# Designing a minibinder against a DUF1655 domain-containing protein

The target was a DUF1655 domain-containing protein, of which the sequence used may be a single domain. Its binding site comprised an exposed strand edge, a helix and the largely hydrophobic sheet beside that helix.

Target sequence: MNNTANKETYILDDSIAFELMGLLKAKARHFIQLNEYVYRLFDGQSVVTFTTLENDIQVEMVKG

Starting binder sequence: NENEAEETAEGGGRTYRVIVRDPRLRRIVLRLLREVYPLLEKGEATDEKLVELVKGSGVSDEEFEFVLMSVRILRHAARKIMELLAN

Predicted complex (target, then binder):
Amino acid sequence: MNNTANKETYILDDSIAFELMGLLKAKARHFIQLNEYVYRLFDGQSVVTFTTLENDIQVEMVKG
Amino acid sequence: NENEAEETAEGGGRTYRVIVRDPRLRRIVLRLLREVYPLLEKGEATDEKLVELVKGSGVSDEEFEFVLMSVRILRHAARKIMELLAN
Repeated sequence: MNNTANKETYILDDSIAFELMGLLKAKARHFIQLNEYVYRLFDGQSVVTFTTLENDIQVEMVKG
Repeated sequence: NENEAEETAEGGGRTYRVIVRDPRLRRIVLRLLREVYPLLEKGEATDEKLVELVKGSGVSDEEFEFVLMSVRILRHAARKIMELLAN
């Protein structure tokens, strides 16, 4: 796992985050729900993770 | 509790926030996201086009900058994710 100075994180309203996820999942090779709080989109080496926070959803991106 | 559309530097990275607590504005932002997405796929989601879409969305002058910033952040997120998922 790699935490770099160029990391971009998005904190989004839940309905906005789910809309974004829905639009983009057709682009991903795989779309999975890891548990009730975490969804991932990925294409081989790159991963986009949507994580439920207390009030919002965090979107993080990791390039492979 | 408040509507937020902002970019901040945190812990050596950037954090973007789009929080729309007003249900009417949230519906507008959701509709705009759906309109911008196909334009982004075509490479046509320019700043000028976003301004046009927000002006046509029924927002007041007081709401304009918030909604535009929200859509800009969401375009940025969508573009970055598309780039990551494209080989």

The 87-residue binder paired its second strand with the target's strand edge, laid its first helix along the target's helix and covered the sheet with its third helix. Every structure and every effect on binding described here was predicted by computation rather than measured.

## The binder's helices

The first variant combined A77V and L85F in the third helix. Ala77 had rested against target Tyr10, and Leu85 among target Lys27, Ala28, Leu41 and Asp43. Together the edits were predicted to strengthen binding, and the variant became the current lead. Both positions kept their partners, while Val77 also reached target Leu20 and Phe85 reached target Val48. The larger side chains probably filled spare hydrophobic space, although neither could be credited alone.

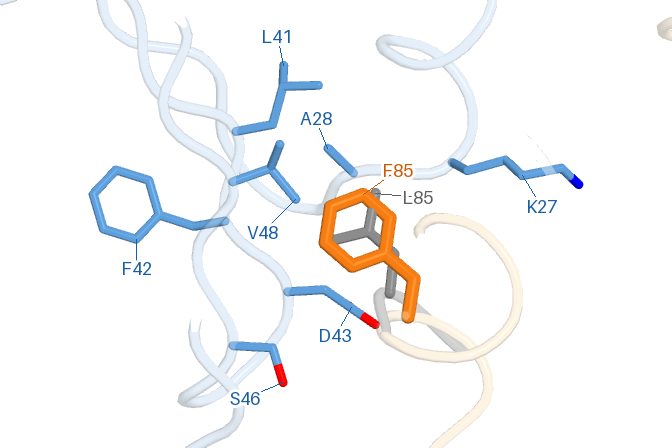
L85F is shown with the old side chain in gray, the new one in orange and target residues, including Lys27, Leu41 and Val48, in blue. Throughout, dashed lines are the polar contacts of just the one model drawn; the discussion ignores those that don't recur across predictions.

Next came Y37V in the first helix, where Tyr37 had touched target Leu23 and Leu24 and hydrogen-bonded to the Leu23 backbone. Predicted affinity increased, and the edit joined the current lead. Val37 touched only Leu23, but binder Ile81, Met82 and Phe85 gained contacts with target Leu20, Leu24 and Ser46, respectively. Removing the bulky ring may have let the third helix settle closer.

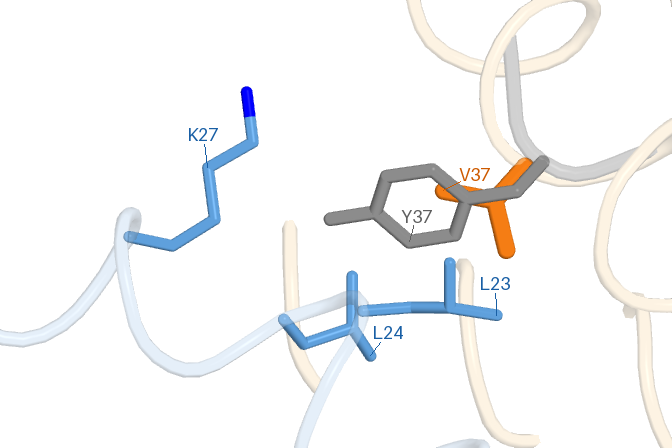
Y37V is shown beside target Leu23, Leu24 and Lys27.

Another variant paired T15R in the strand with A78M in the third helix. Thr15 had only grazed target Thr9 and Ile11, and Ala78 had scarcely reached target Leu20 and Leu24. The pair was predicted to be severely damaging and was not kept. Arg15 met Ile11 and Met78 met target Leu20, Leu23 and Leu24, but binder Leu33 and Ile81 both lost Leu20. Methionine may have wedged apart surfaces that already fitted.

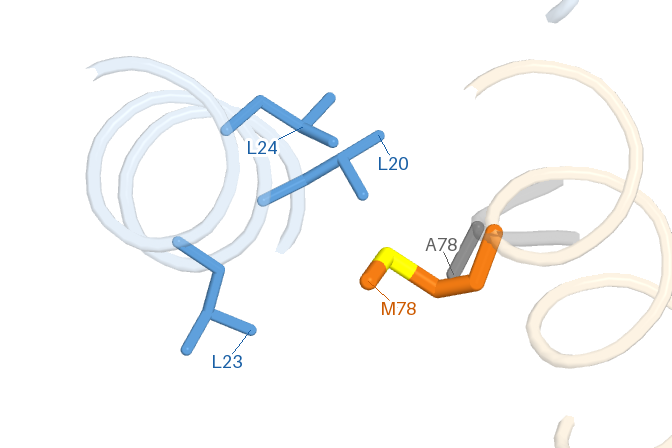
A78M is shown against target Leu20, Leu23 and Leu24.

## The paired strand

R17Y replaced a strand arginine that lay against target Ile11. Predicted affinity was essentially unchanged, so the current lead stood. Tyr17 covered the same residue, and binder Thr15 gained contact with target Thr9. An aromatic ring and the aliphatic stem of arginine apparently served about equally well.

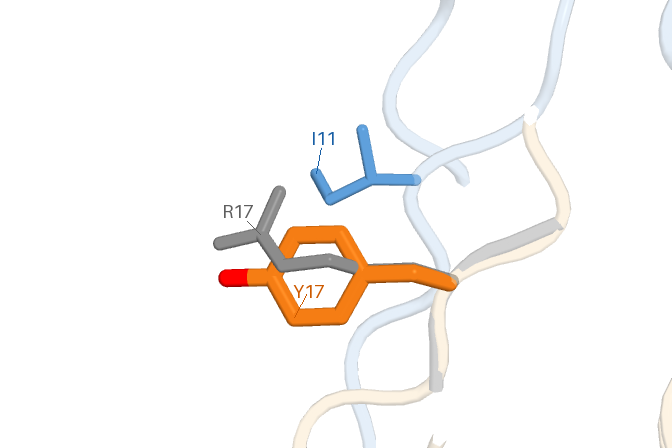
R17Y is shown next to target Ile11.

Earlier in the strand, G13P replaced a glycine in marginal contact with target Lys7. The edit was predicted to be tolerated, without a gain, and was not adopted. Proline rested on Lys7, but binder Arg14 lost its backbone hydrogen bond to that residue, and the two effects may have cancelled.

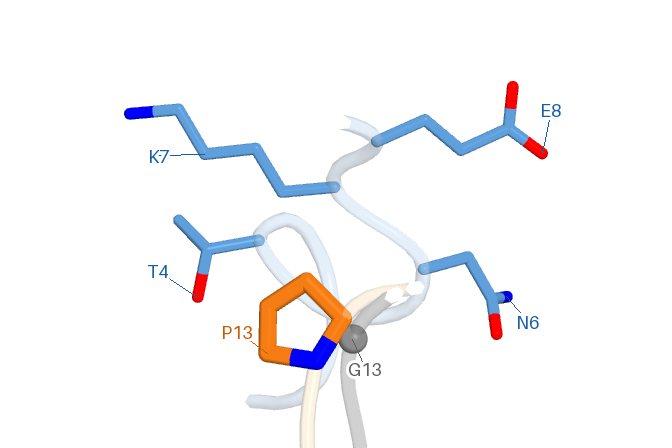
G13P is shown near target Thr4, Asn6, Lys7 and Glu8.

## The helical face and its rim

F85Y added a hydroxyl to the ring that sat among target Lys27, Ala28, Leu41, Asp43, Ser46 and Val48. Predicted affinity decreased sharply, and phenylalanine stayed. Tyr85 formed a hydrogen bond to the Leu41 backbone but lost Ser46 and Val48. Accommodating the hydroxyl probably shifted the ring out of its seat, at a cost the new bond could not repay.

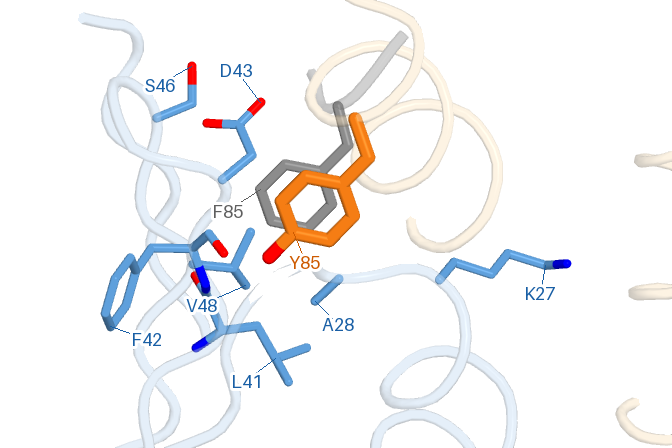
F85Y is shown among target residues including Leu41, Ser46 and Val48.

The same ring was replaced by F85I, together with L30G, which removed a first-helix leucine lying across target Ser15, Ile16 and Glu19. This variant was predicted to weaken binding greatly and was discarded. Gly30 hardly reached Glu19, and Ile85 lost target Leu41, Ser46 and Val48. Both edits removed packing, and glycine may also have loosened the helix, so the loss could not be assigned to either.

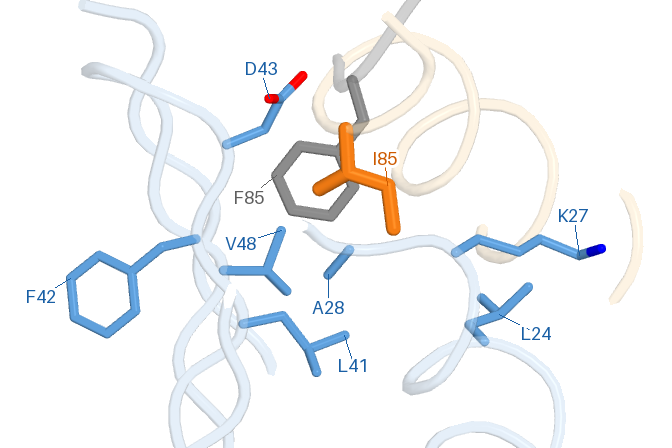
F85I is shown with target residues including Lys27, Ala28, Leu41 and Asp43.

In the third helix, L74R changed a leucine that touched target Leu12 and Ile16. It was predicted to be highly damaging, and leucine was retained. Arg74 kept Ile16 and formed a salt bridge with target Asp13, but lost Leu12, while the binder's strand lost hydrogen bonds to target Lys7 and Glu8. The salt bridge probably could not offset placing a charge in hydrophobic surroundings.

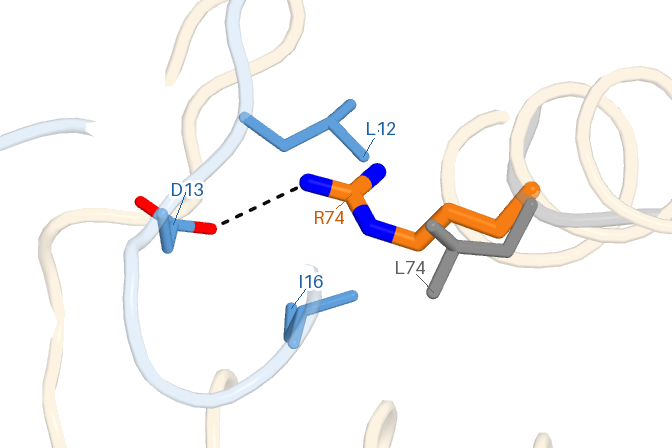
L74R is shown beside target Leu12, Asp13 and Ile16.

E41D shortened a first-helix glutamate that both leaned on target Lys27 and formed a salt bridge with it. The predicted effect was neutral, leaving the current lead in place. Asp41 lost the packing but kept the salt bridge, suggesting that side-chain length mattered little here.

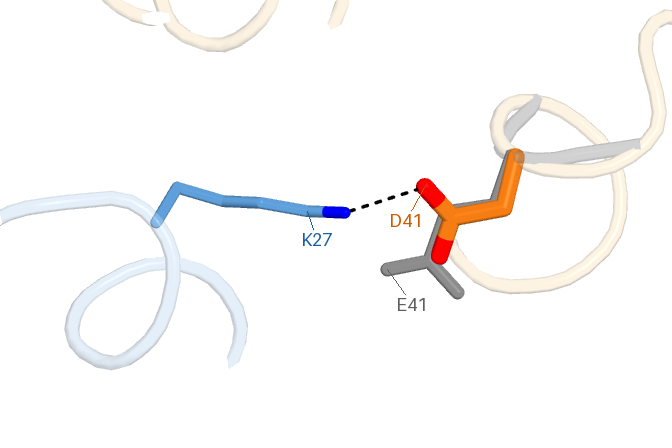
E41D is shown opposite target Lys27.

Binder Ile81, which contacted target Leu20, Leu24, Val48 and Met61, was then changed by I81F. Predicted affinity decreased, and the edit was dropped. The ring gained target Tyr10 and Phe50 but lost Met61, and hydrogen bonds from the binder's strand to target Lys7 and Glu8 disappeared. Extra bulk at this central position seemed to disturb the fit elsewhere.

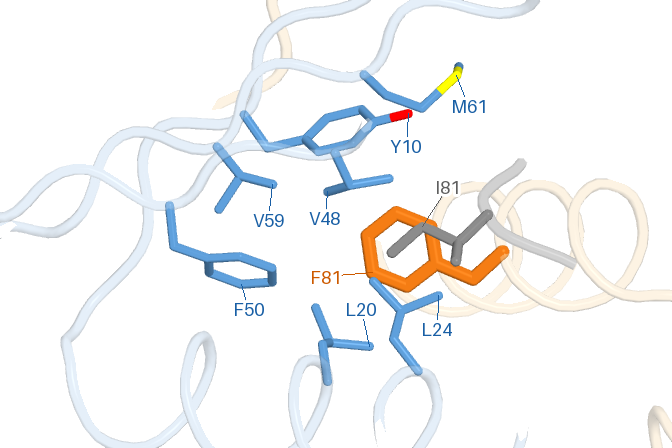
I81F is shown among target residues including Tyr10, Leu20, Phe50 and Met61.

## The strand beside target Glu8

R14V replaced an arginine that formed a salt bridge with target Glu8 and backbone hydrogen bonds with target Lys7 and Thr9. Valine was predicted to be tolerated, though it brought no advantage and was not carried forward. The salt bridge disappeared, as did the hydrogen bond from binder Tyr16 to Glu8, but the backbone pairing survived. These side-chain bonds to Glu8 therefore appeared dispensable.

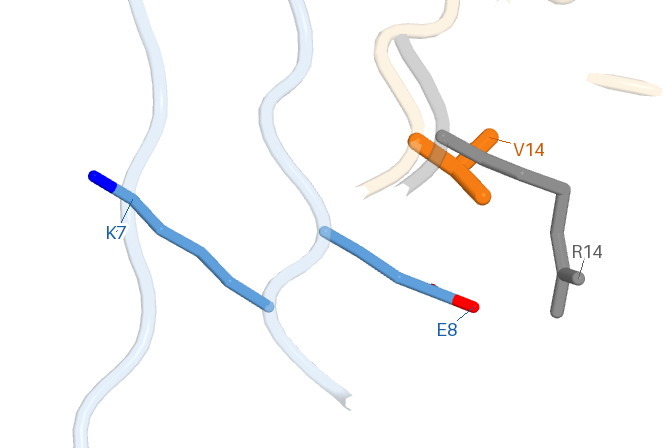
R14V is shown alongside target Lys7 and Glu8.

Y16L and A78L were tried together. Besides pairing with the target's backbone, Tyr16 had lain against target Glu8 and Tyr10 and hydrogen-bonded to Glu8, while Ala78 had just brushed target Leu20 and Leu24. A large decrease in predicted affinity ruled the variant out. Leu16 kept the backbone pairing and Tyr10 but lost Glu8. Leu78 reached Leu20 as binder Leu33 lost it, echoing the methionine variant. Crowding at position 78, loss of the aromatic ring or both could have been responsible.

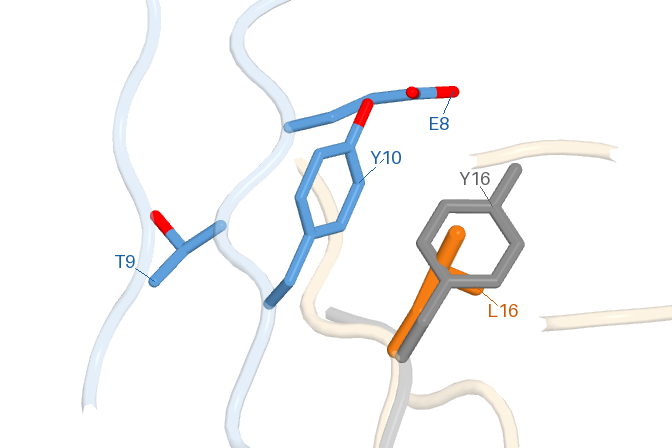
Y16L is shown with target Glu8, Thr9 and Tyr10.

## Around the end of the third helix

V37Y restored the starting tyrosine where valine touched target Leu23, and F85A accompanied it, removing the ring that spanned the target's helix and sheet. The combination was predicted to weaken binding severely and was set aside. Tyr37 now contacted target Glu19 and Leu23, hydrogen-bonding to the former, while Ala85 reached only target Lys27 and Ala28. Tyrosine had already been less favorable at position 37, and the vacated space at position 85 probably added to the cost.

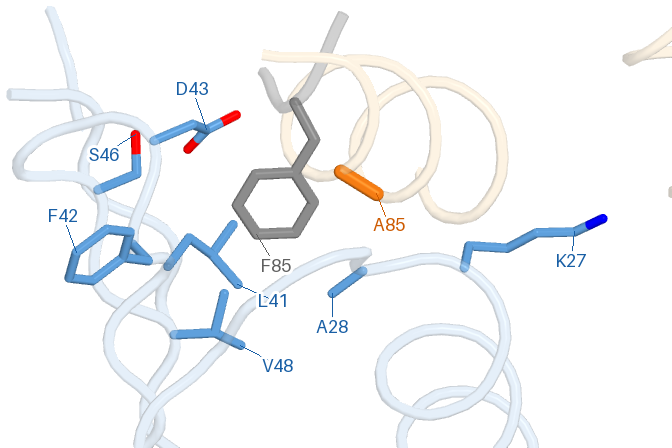
F85A is shown with target residues including Lys27, Ala28, Leu41 and Val48.

M82F exchanged a methionine resting on target Leu24 for an aromatic residue. It was predicted to be damaging, so methionine remained. Phe82 kept Leu24 and added target Lys27, but binder Ile81 lost target Leu20 and binder Phe85 lost target Ser46. Both lost contacts had appeared with Y37V, suggesting that the rigid ring undid some of that closer fit.

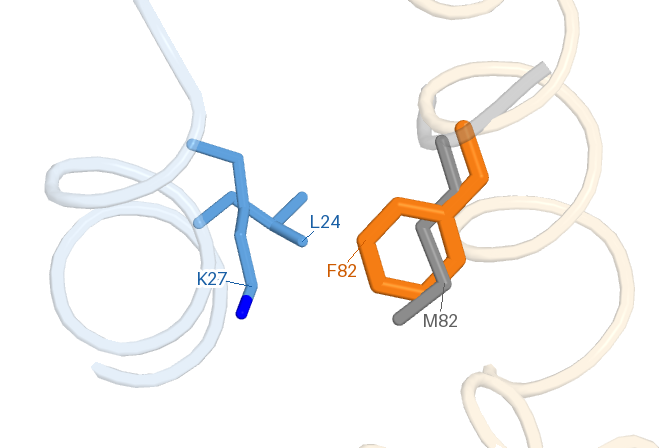
M82F is shown beside target Leu24 and Lys27.

K80R and L84S altered neighboring turns of the third helix. Lys80 had touched target Met61, and Leu84 had touched target Ser46, Met61 and Lys63. Predicted affinity decreased steeply, and neither edit was kept. Arg80 retained Met61 and added a salt bridge with target Glu8, whereas Ser84 made only a backbone hydrogen bond to Ser46. Losing leucine's cover over the sheet was the likelier cause, although the edits were not separated.

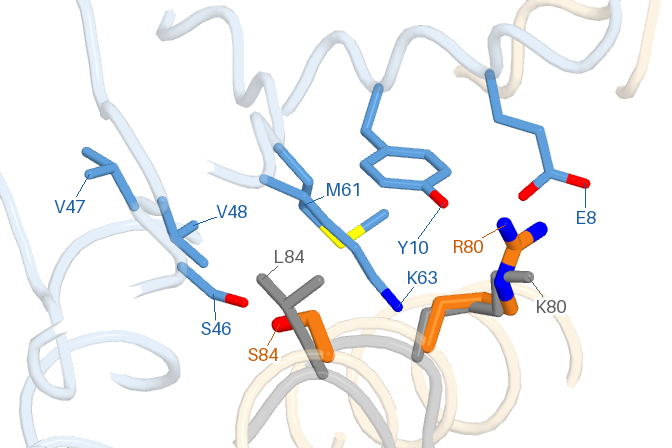
L84S and K80R are shown with target residues including Glu8, Ser46, Met61 and Lys63.

## The strand beside target Thr9 and Ile11

T15R was also tested alone, at the threonine that lightly touched target Thr9 and Ile11. Predicted affinity stayed about the same, and the current lead was retained. Arg15 merely skimmed Thr9. This pointed to A78M as the likely source of the large loss when the two edits were combined.

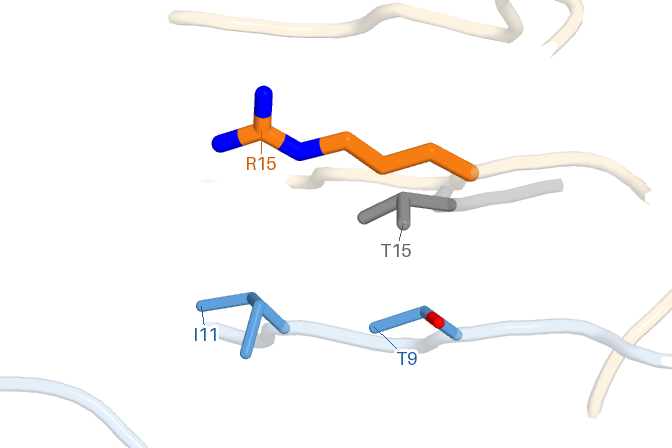
T15R is shown near target Thr9 and Ile11.

## The whole interface

The best design carried Y37V, A77V and L85F, and its predicted binding was far stronger than that of the starting binder, with a confidently modelled interface.

Final binder sequence: NENEAEETAEGGGRTYRVIVRDPRLRRIVLRLLREVVPLLEKGEATDEKLVELVKGSGVSDEEFEFVLMSVRILRHVARKIMELFAN

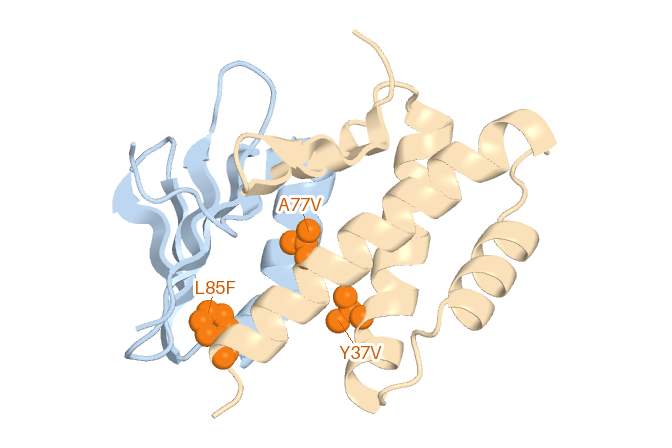
The final complex is shown with the target in pale blue, the binder in pale orange and side chains that differ from the start as orange spheres.

The predictions favored a binder that paired its backbone with the target's strand edge through positions 14, 16 and 18 and fitted hydrophobic side chains closely against the helix and sheet. In the binder's third helix, that meant a nonpolar Leu74, an aliphatic Ile81, a flexible Met82 and a Phe85 ring without a hydroxyl. In its first helix, a compact Val37 was preferred to tyrosine. Support for binder Tyr16, Leu30, Val77, Leu84 and a small Ala78 came from combined edits and was less certain.

Binder positions 13, 14, 15, 17 and 41 accepted the substitutions tried, without benefit. The predictions argued against a charge at position 74, added bulk at 78, 81 or 82, and probably trimming the side chains at 30, 84 or 85. New hydrogen bonds and salt bridges did not rescue variants that gave up hydrophobic packing.